# A nanobody against an archaeal RPB9-like zinc ribbon protein

A tyrosine on the target's helix sits where two loops of the nanobody meet: CDR2 lays leucines against it, and CDR3 hydrogen-bonds to it through the backbone. The target is an archaeal DNA-directed RNA polymerase II subunit RPB9-like zinc ribbon domain-containing protein, and the binder is a 123-residue VHH. All structures and binding effects here are computed estimates, which experiments would have to confirm.

Target sequence: MVTADLRYCPECGGVMVYDRNSKLYTCSSCGISMNMQQIIEYQEKLRSEKERVEREKRKKEEYLEWWLSSKK

Starting binder: QVQLQESGGGLVQAGDSLRLSCAASGRTDSIKAMGWFRQAPGKEREFVAASSLFNLYVDSVKGRFTISRNNAKNTVYLQMNSLKPEDTAVYYCVASLRYSLVRYGYDDDVPYWGQGTQVTVSS

The predicted pose of the binder on its target:
Amino acid sequence: MVTADLRYCPECGGVMVYDRNSKLYTCSSCGISMNMQQIIEYQEKLRSEKERVEREKRKKEEYLEWWLSSKK
Amino acid sequence: QVQLQESGGGLVQAGDSLRLSCAASGRTDSIKAMGWFRQAPGKEREFVAASSLFNLYVDSVKGRFTISRNNAKNTVYLQMNSLKPEDTAVYYCVASLRYSLVRYGYDDDVPYWGQGTQVTVSS
């Protein structure tokens, strides 16, 4: 089970304010509104994207280190 | 490189509608999100709407503005209904190679910005 953190905006990290009437979370910093399902799906996508970007950066750094070491 | 061309701004009266368009060119196949920011005189630039995983809106425009996207034309639209004087601003088109338009800082990529189009709503 993936547990979403509904306290924080998946876009900017600002504090979310919940309105029971509309059932929407609104970011106090950037003003974006989302329902619970949107926050969950957005957090999952952003986390996957971050992990992929970090993995690709590491591969590039490891290749550069290998290249520099092999010239010695 | 992504280049953005906005159109559709103008002068209208309160209660009127306008439709903004923004066409992207260049590396458009890498665009994951497009959207709109606005800047009123004397204020900071603020988020308005985004077409990404979902259509997202700032709370003050929900129910009045509708974002839509035509991927075949690499174009995003902002339908603005029931306009109010407080909607007066320069509206900027924004495009990103990431799903987030607001959250910048995971990498060195910056979003691409258009030149802006003026929307003026008189009372």

Numbering runs sequentially along each chain, without an antibody scheme. That tyrosine is the target's Tyr42. At the start, CDR2 also pairs with the target strand from Gly31 to Met34, while CDR3 reaches from the target loop around Glu11 to the helix around Glu49.

## 1. Aspartate 59 to tyrosine

The binder's Asp59, in CDR2, makes a main-chain hydrogen bond with the target's Gly31 and another hydrogen bond to its Ser33. In terms of predicted binding, tyrosine here presumably leaves the binder on par with the running best, so the starting design stays.

Tyr59 keeps the main-chain bond and gives up the one to Ser33, which suggests that the latter contributes little.

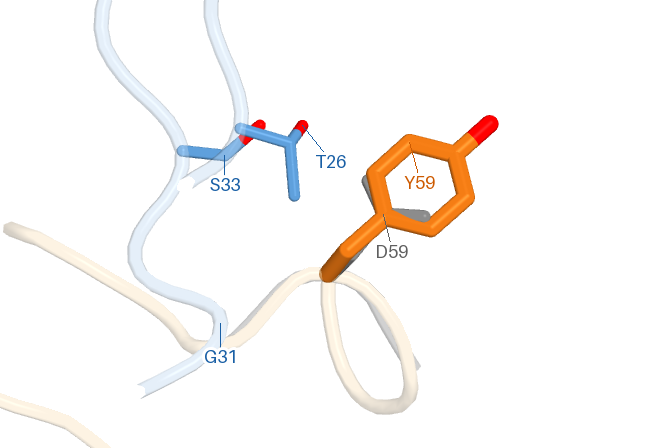
Aspartate 59 to tyrosine, with the old side chain gray, the new one orange, and the target's Thr26, Gly31 and Ser33 blue. Dashes in these pictures mark polar contacts in a single prediction; only those that persist from model to model count as bonds in the text.

## 2. Tyrosine 99 to aspartate

In CDR3, Tyr99 lies against the target's Lys45 and Glu49 and makes the backbone hydrogen bond to Tyr42. Carrying aspartate here, the binder is expected to attach less firmly, and the substitution is dropped.

The mutant cannot be placed reliably on the target. My guess is that trading a broad ring for a carboxylate near Glu49 both removes packing and adds repulsion.

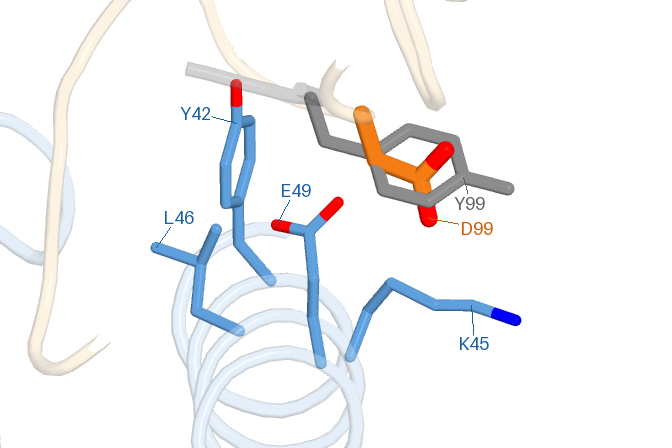
Tyrosine 99 to aspartate, superposed on the earlier pose, with the target's Tyr42, Lys45, Leu46 and Glu49.

## 3. Valine 58 to leucine and aspartate 59 to tyrosine

Both CDR2 residues meet the target strand, Val58 resting on Gly31 and Asp59 bonding to Gly31 and Ser33. From what the model says, the pair likely enhances binding, and this mutant becomes the running best.

Leu58 still rests on Gly31. Tyr59 keeps the main-chain bond and now covers the target's Thr26 and Gly31, while the binder's Val102 picks up the target's Cys12. Glycine leaves a strand's surface open, so larger side chains may bury it better. Tyr59 alone is neutral, so the gain could come from Leu58 or from the two together.

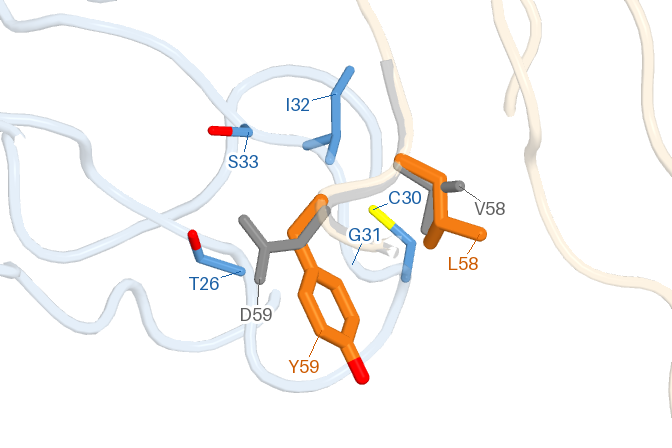
Valine 58 to leucine and aspartate 59 to tyrosine, with the target's Thr26 and Cys30 through Ser33.

## 4. Serine 100 to lysine

Ser100 of CDR3 hydrogen-bonds to the target's Glu11. Against the target, lysine here makes for an essentially unchanged binder in the prediction, and serine stays.

Lys100 stretches along the target's Glu11 and Leu46 without forming a salt bridge. The hydrogen bond goes, as does the contact between the binder's Val102 and the target's Cys12, so gains and losses may cancel.

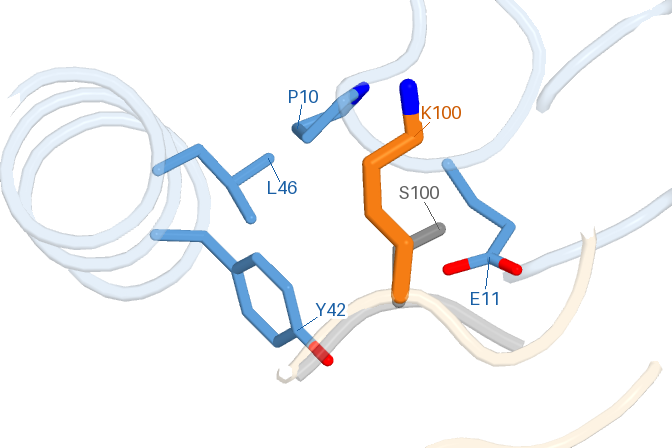
Serine 100 to lysine, near the target's Pro10, Glu11, Tyr42 and Leu46.

## 5. Leucine 56 to glycine

The binder's Leu56 sits on a hydrophobic patch formed by the target's Ile32, Met34 and Tyr42. Glycine is likely a large setback for predicted binding, and leucine stays.

No trustworthy pose emerges. Removing the side chain probably leaves a gap where the target's strand meets its helix, and may loosen CDR2 as well.

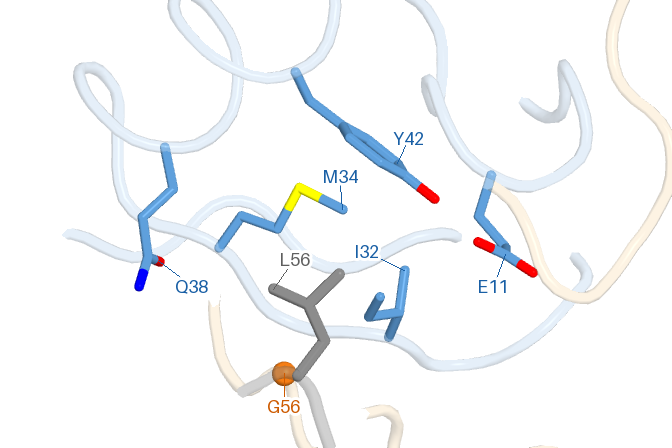
Leucine 56 to glycine, with the target's Glu11, Ile32, Met34, Gln38 and Tyr42.

## 6. Tyrosine 57 to phenylalanine

Tyr57 of CDR2 engages the target only through a main-chain hydrogen bond with Ser33. Applied to the running best, phenylalanine is about binding-neutral in the model and is not adopted.

The bond survives, though the binder's Leu56 slips off the target's Ile32. The hydroxyl appears dispensable.

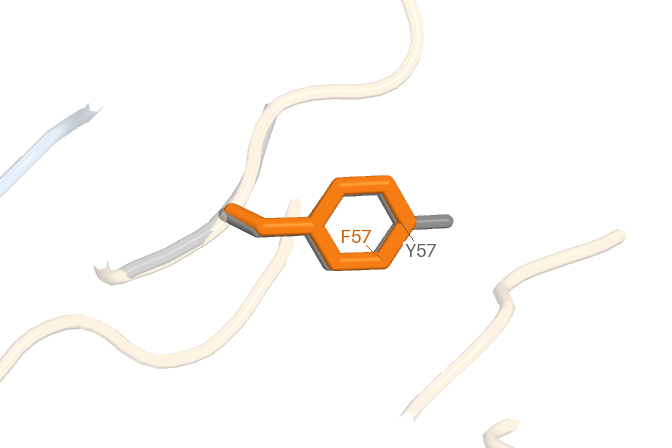
Tyrosine 57 to phenylalanine, with no target residue near enough to draw.

## 7. Tyrosine 57 to aspartate

Here the binder's Tyr57, paired by its backbone with the target's Ser33, exchanges its ring for a short acid. For modelled binding, this presumably makes the binder far inferior to the running best, which stands.

There is no dependable pose, and the target contacts do not explain the loss, since aspartate could make the same backbone bond. I suspect the ring supports the shape of CDR2 from within the nanobody.

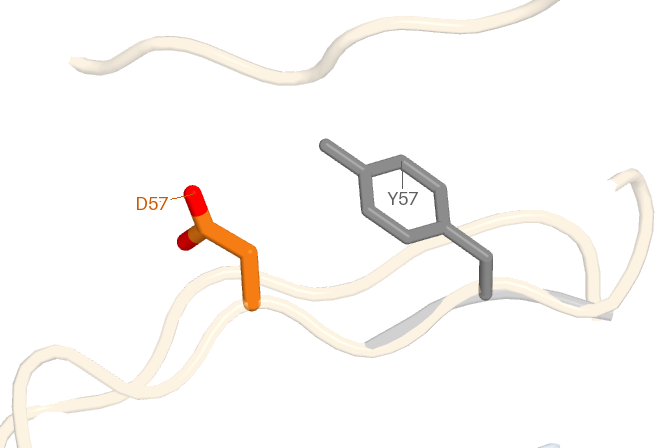
Tyrosine 57 to aspartate, overlaid on the earlier pose, with no target residue within drawing range.

## 8. Leucine 53 to isoleucine

Leu53 of CDR2 leans on the target helix at Glu41, Tyr42 and Lys45. With isoleucine, the binder is predicted to attach about as firmly, so leucine remains.

Ile53 holds Tyr42 and Lys45 but lets go of Glu41. An aliphatic side chain of this size seems adequate with either branching.

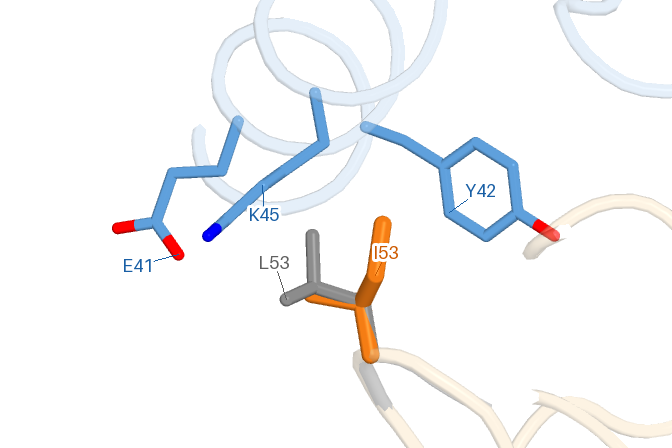
Leucine 53 to isoleucine, beside the target's Glu41, Tyr42 and Lys45.

## 9. Arginine 98 to glutamate

Further along the helix, the binder's Arg98 touches the target's Glu49 and Val53. By the model's account, reversing its charge likely diminishes binding, and arginine is retained.

Glu98 makes no lasting target contact, and the binder's Leu53 loses the target's Glu41. As with aspartate at binder position 99, repulsion from Glu49 is a plausible cause.

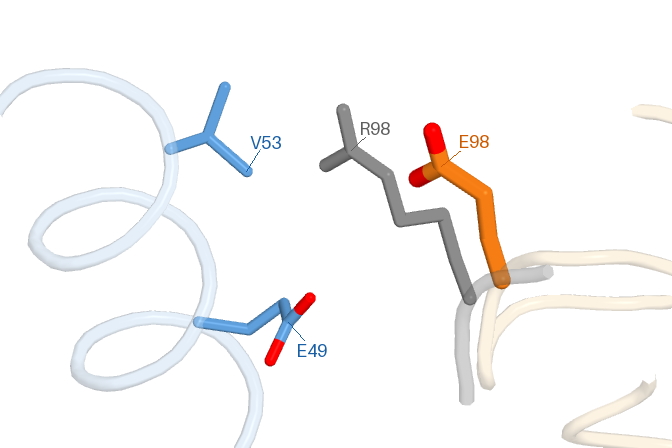
Arginine 98 to glutamate, with the target's Glu49 and Val53.

## 10. Tyrosine 104 to histidine and aspartate 108 to serine

In CDR3, Tyr104 touches the target's Cys12, while Asp108 has no persistent partner on the target. The two substitutions make for a binder predicted to be much the same, and neither is kept.

Neither new residue holds a target contact, and the binder's Tyr99 comes away from the target's Glu49. Both positions look peripheral, although opposing effects could be hidden in the pair.

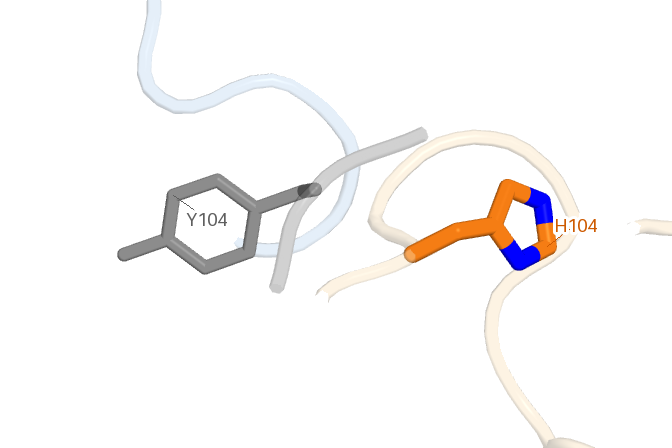
Tyrosine 104 to histidine, with the old binder superposed on the new pose and no target residue close enough to show.

## 11. Phenylalanine 54 to isoleucine

Phe54 of CDR2 lies over Gln38 and Glu41 on the target helix. Isoleucine is likely an improvement in computed binding, and it joins the running best.

Ile54 keeps both contacts and adds the target's Tyr42. The binder's Leu53 leaves Glu41 but gains the target's Leu46 and a backbone hydrogen bond to Lys45, and framework Lys62 bonds to the target backbone at Ser33. Meanwhile the target's Glu49 loses its salt bridge with the binder's Lys32 and its contact with the binder's Arg98. The smaller side chain may let CDR2 seat more snugly, outweighing those losses.

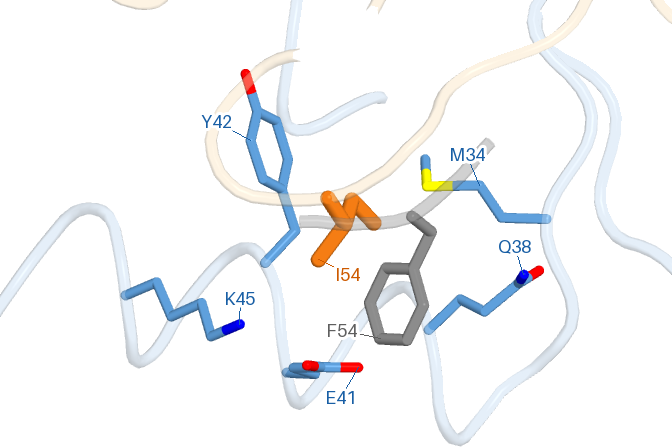
Phenylalanine 54 to isoleucine, among the target's Met34, Gln38, Glu41, Tyr42 and Lys45.

## 12. Tyrosine 59 to arginine

The binder's Tyr59 covers the target's Thr26 and Gly31 and pairs with the Gly31 backbone. Applied to the running best, arginine is predicted to be roughly binding-neutral, so tyrosine stays.

Arg59 keeps the pairing, forms a salt bridge with the target's Asp19, hydrogen-bonds to Thr26 and touches Ser33. These polar contacts may only just repay the cost of shedding water and losing the ring.

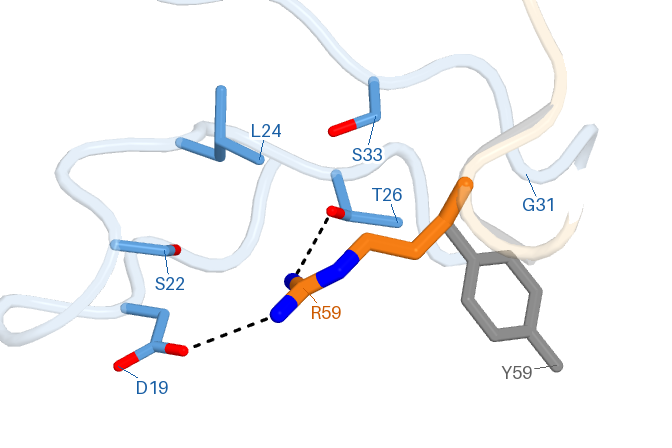
Tyrosine 59 to arginine, with target residues including Asp19, Thr26, Gly31 and Ser33.

## 13. Tyrosine 57 to tryptophan

A larger ring now replaces the binder's Tyr57, whose main chain bonds to the target's Ser33. In terms of expected binding, tryptophan presumably leaves the mutant far below the running best, and it is discarded.

Its placement on the target is uncertain. With phenylalanine tolerated and aspartate not, I infer that this position needs a single aromatic ring, and that an indole crowds its surroundings.

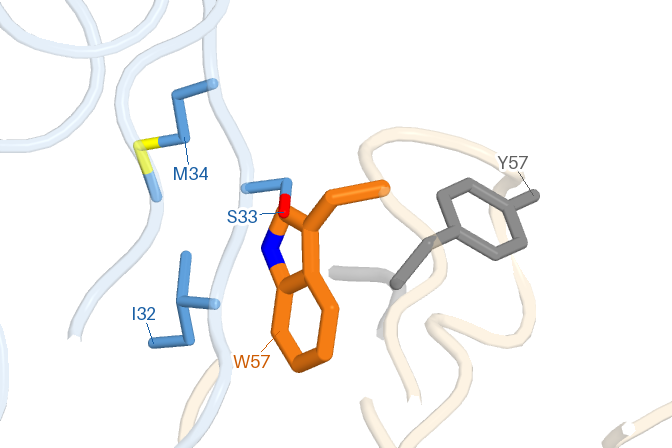
Tyrosine 57 to tryptophan, alongside the target's Ile32, Ser33 and Met34.

## 14. Leucine 56 to phenylalanine and arginine 103 to methionine

The binder's Leu56 now rests on the target's Ile32 and Tyr42, while Arg103 of CDR3 bonds to the target backbone at Glu11 and touches Cys12. Carrying both substitutions, the binder is expected to attach much less firmly, and neither goes forward.

Phe56 reaches the target's Glu11 and Met34 as well as Ile32 and Tyr42, but Met103 finds no stable partner. The binder's Leu53 loses its bond to the target's Lys45 and its contact with Leu46. The binder's Arg98 returns to the target's Glu49 and Val53, close to the like charge of Arg52. The ring may wedge the interface out of position, or the lost arginine bond may matter; this mutant cannot separate the two.

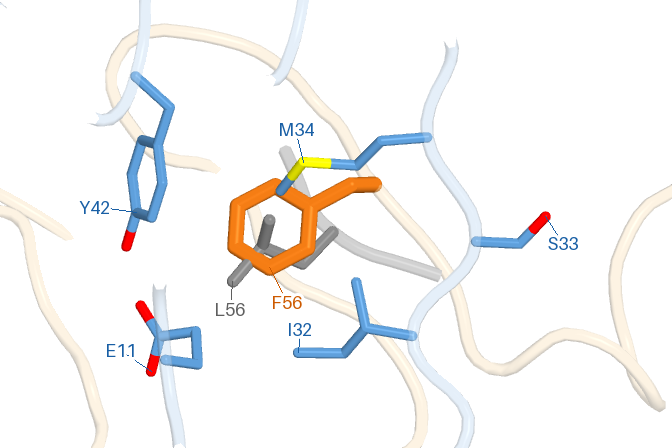
Leucine 56 to phenylalanine, with the target's Glu11, Ile32, Ser33, Met34 and Tyr42.

## 15. Leucine 56 to glutamate

This substitution puts a charge where the binder's Leu56 meets the target's Ile32 and Tyr42. From what the model says, it likely diminishes binding greatly, and leucine stays.

The mutant finds no convincing pose. Burying a carboxylate on this hydrophobic patch, near the target's Glu11, is probably too costly.

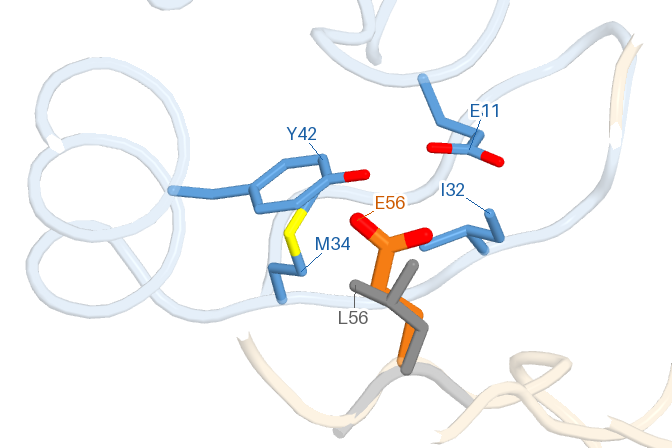
Leucine 56 to glutamate, placed on the earlier pose, with the target's Glu11, Ile32, Met34 and Tyr42.

## 16. Serine 100 to lysine

The binder's Ser100 still hydrogen-bonds to the target's Glu11, and lysine now enters a design containing Ile54. Against the target, it makes for a better predicted binder, which becomes the running best.

Lys100 again lies along the target's Glu11 and Leu46, but now also hydrogen-bonds to the backbone of Pro10. The binder's Arg103 loses the target's Cys12. Only Ile54 distinguishes this from mutant 4, so the reseated interface may be what brings the lysine within reach of Pro10.

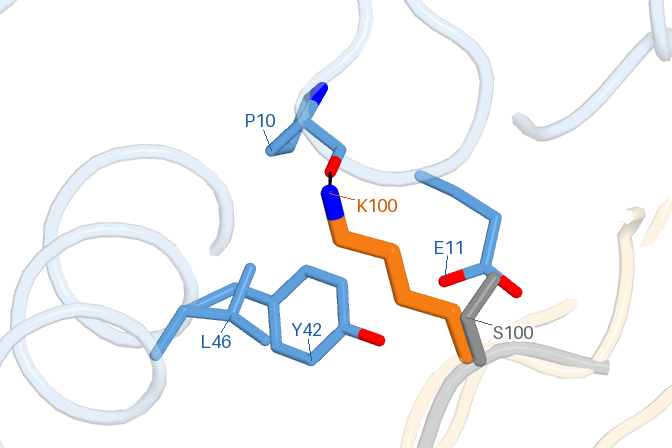
Serine 100 to lysine, with the target's Pro10, Glu11, Tyr42 and Leu46.

## 17. Leucine 58 to glutamine and tyrosine 99 to threonine

The binder's Leu58 and Tyr99 rest on the target's Gly31 and Glu49, respectively. The pair of substitutions is likely a wash for modelled binding and is not carried forward.

Gln58 still covers Gly31, while Thr99 only grazes the target's Tyr42, Leu46 and Glu49. The binder's Lys32 regains its salt bridge to Glu49, and its Ile54 loses the target's Gln38. Neither old side chain looks indispensable, though compensation is possible.

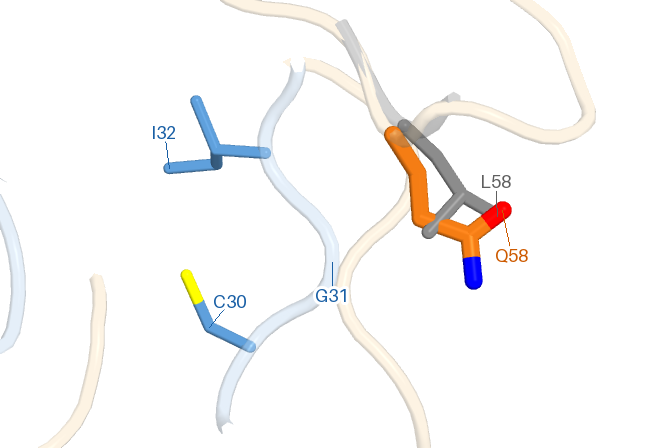
Leucine 58 to glutamine, beside the target's Cys30, Gly31 and Ile32.

## 18. Tyrosine 57 to aspartate

With Ile54 and Lys100 in place, aspartate again replaces the binder's Tyr57, the backbone partner of the target's Ser33. Applied to the running best, it strongly disfavors binding in the prediction, and tyrosine stays.

Once more the pose is unreliable. The gains elsewhere apparently cannot replace whatever support the ring provides.

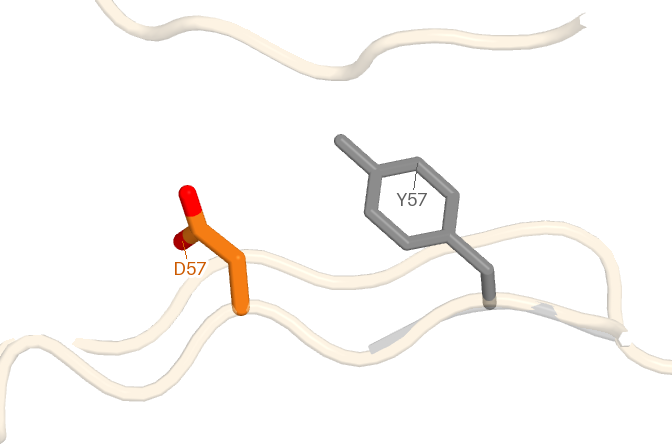
Tyrosine 57 to aspartate, superposed on the earlier pose, with no target residue near enough to appear.

## The resulting design and what the target wants

The overall best is mutant 16, which carries phenylalanine 54 to isoleucine, valine 58 to leucine, aspartate 59 to tyrosine and serine 100 to lysine. It is predicted to bind far better than the starting design, with moderate confidence in the modelled interface.

Final binder: QVQLQESGGGLVQAGDSLRLSCAASGRTDSIKAMGWFRQAPGKEREFVAASSLINLYLYSVKGRFTISRNNAKNTVYLQMNSLKPEDTAVYYCVASLRYKLVRYGYDDDVPYWGQGTQVTVSS

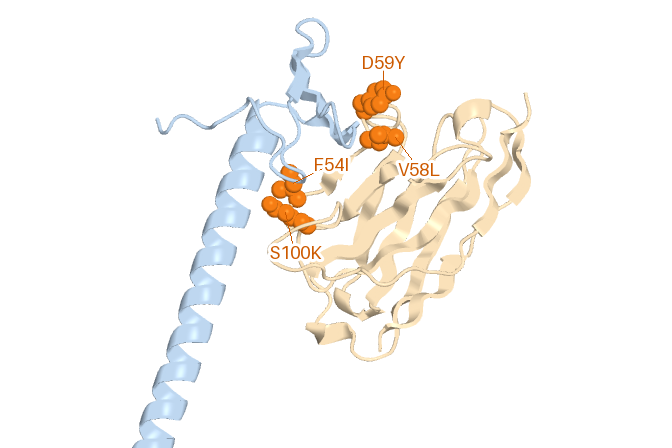
The whole final complex, with the target pale blue, the binder pale orange and the side chains that differ from the start as orange spheres.

The predictions favor an interface carried mainly by CDR2. Medium-sized aliphatic side chains at binder positions 53, 54 and 56 gather around the target's Tyr42, with isoleucine preferred to phenylalanine at 54, and Leu56 joins framework Phe47 on the target's Ile32. The backbones of binder positions 57 and 59 pair with the target's Ser33 and Gly31. Position 57 needs tyrosine or phenylalanine, probably for the nanobody's own structure. Leucine and tyrosine do well together at 58 and 59, though both positions admit alternatives. In CDR3, the backbones of Leu101 and Val102 hold the target's Glu11, and lysine at 100 is favored once Ile54 is present.

The predictions argue against glycine or glutamate at binder position 56, aspartate or tryptophan at 57, acids at 98 or 99 near the target's Glu49, and the combination of Phe56 with Met103. Above all they favor well-fitting hydrophobic side chains beside an undisturbed strand pairing, and an added salt bridge need not bring any gain.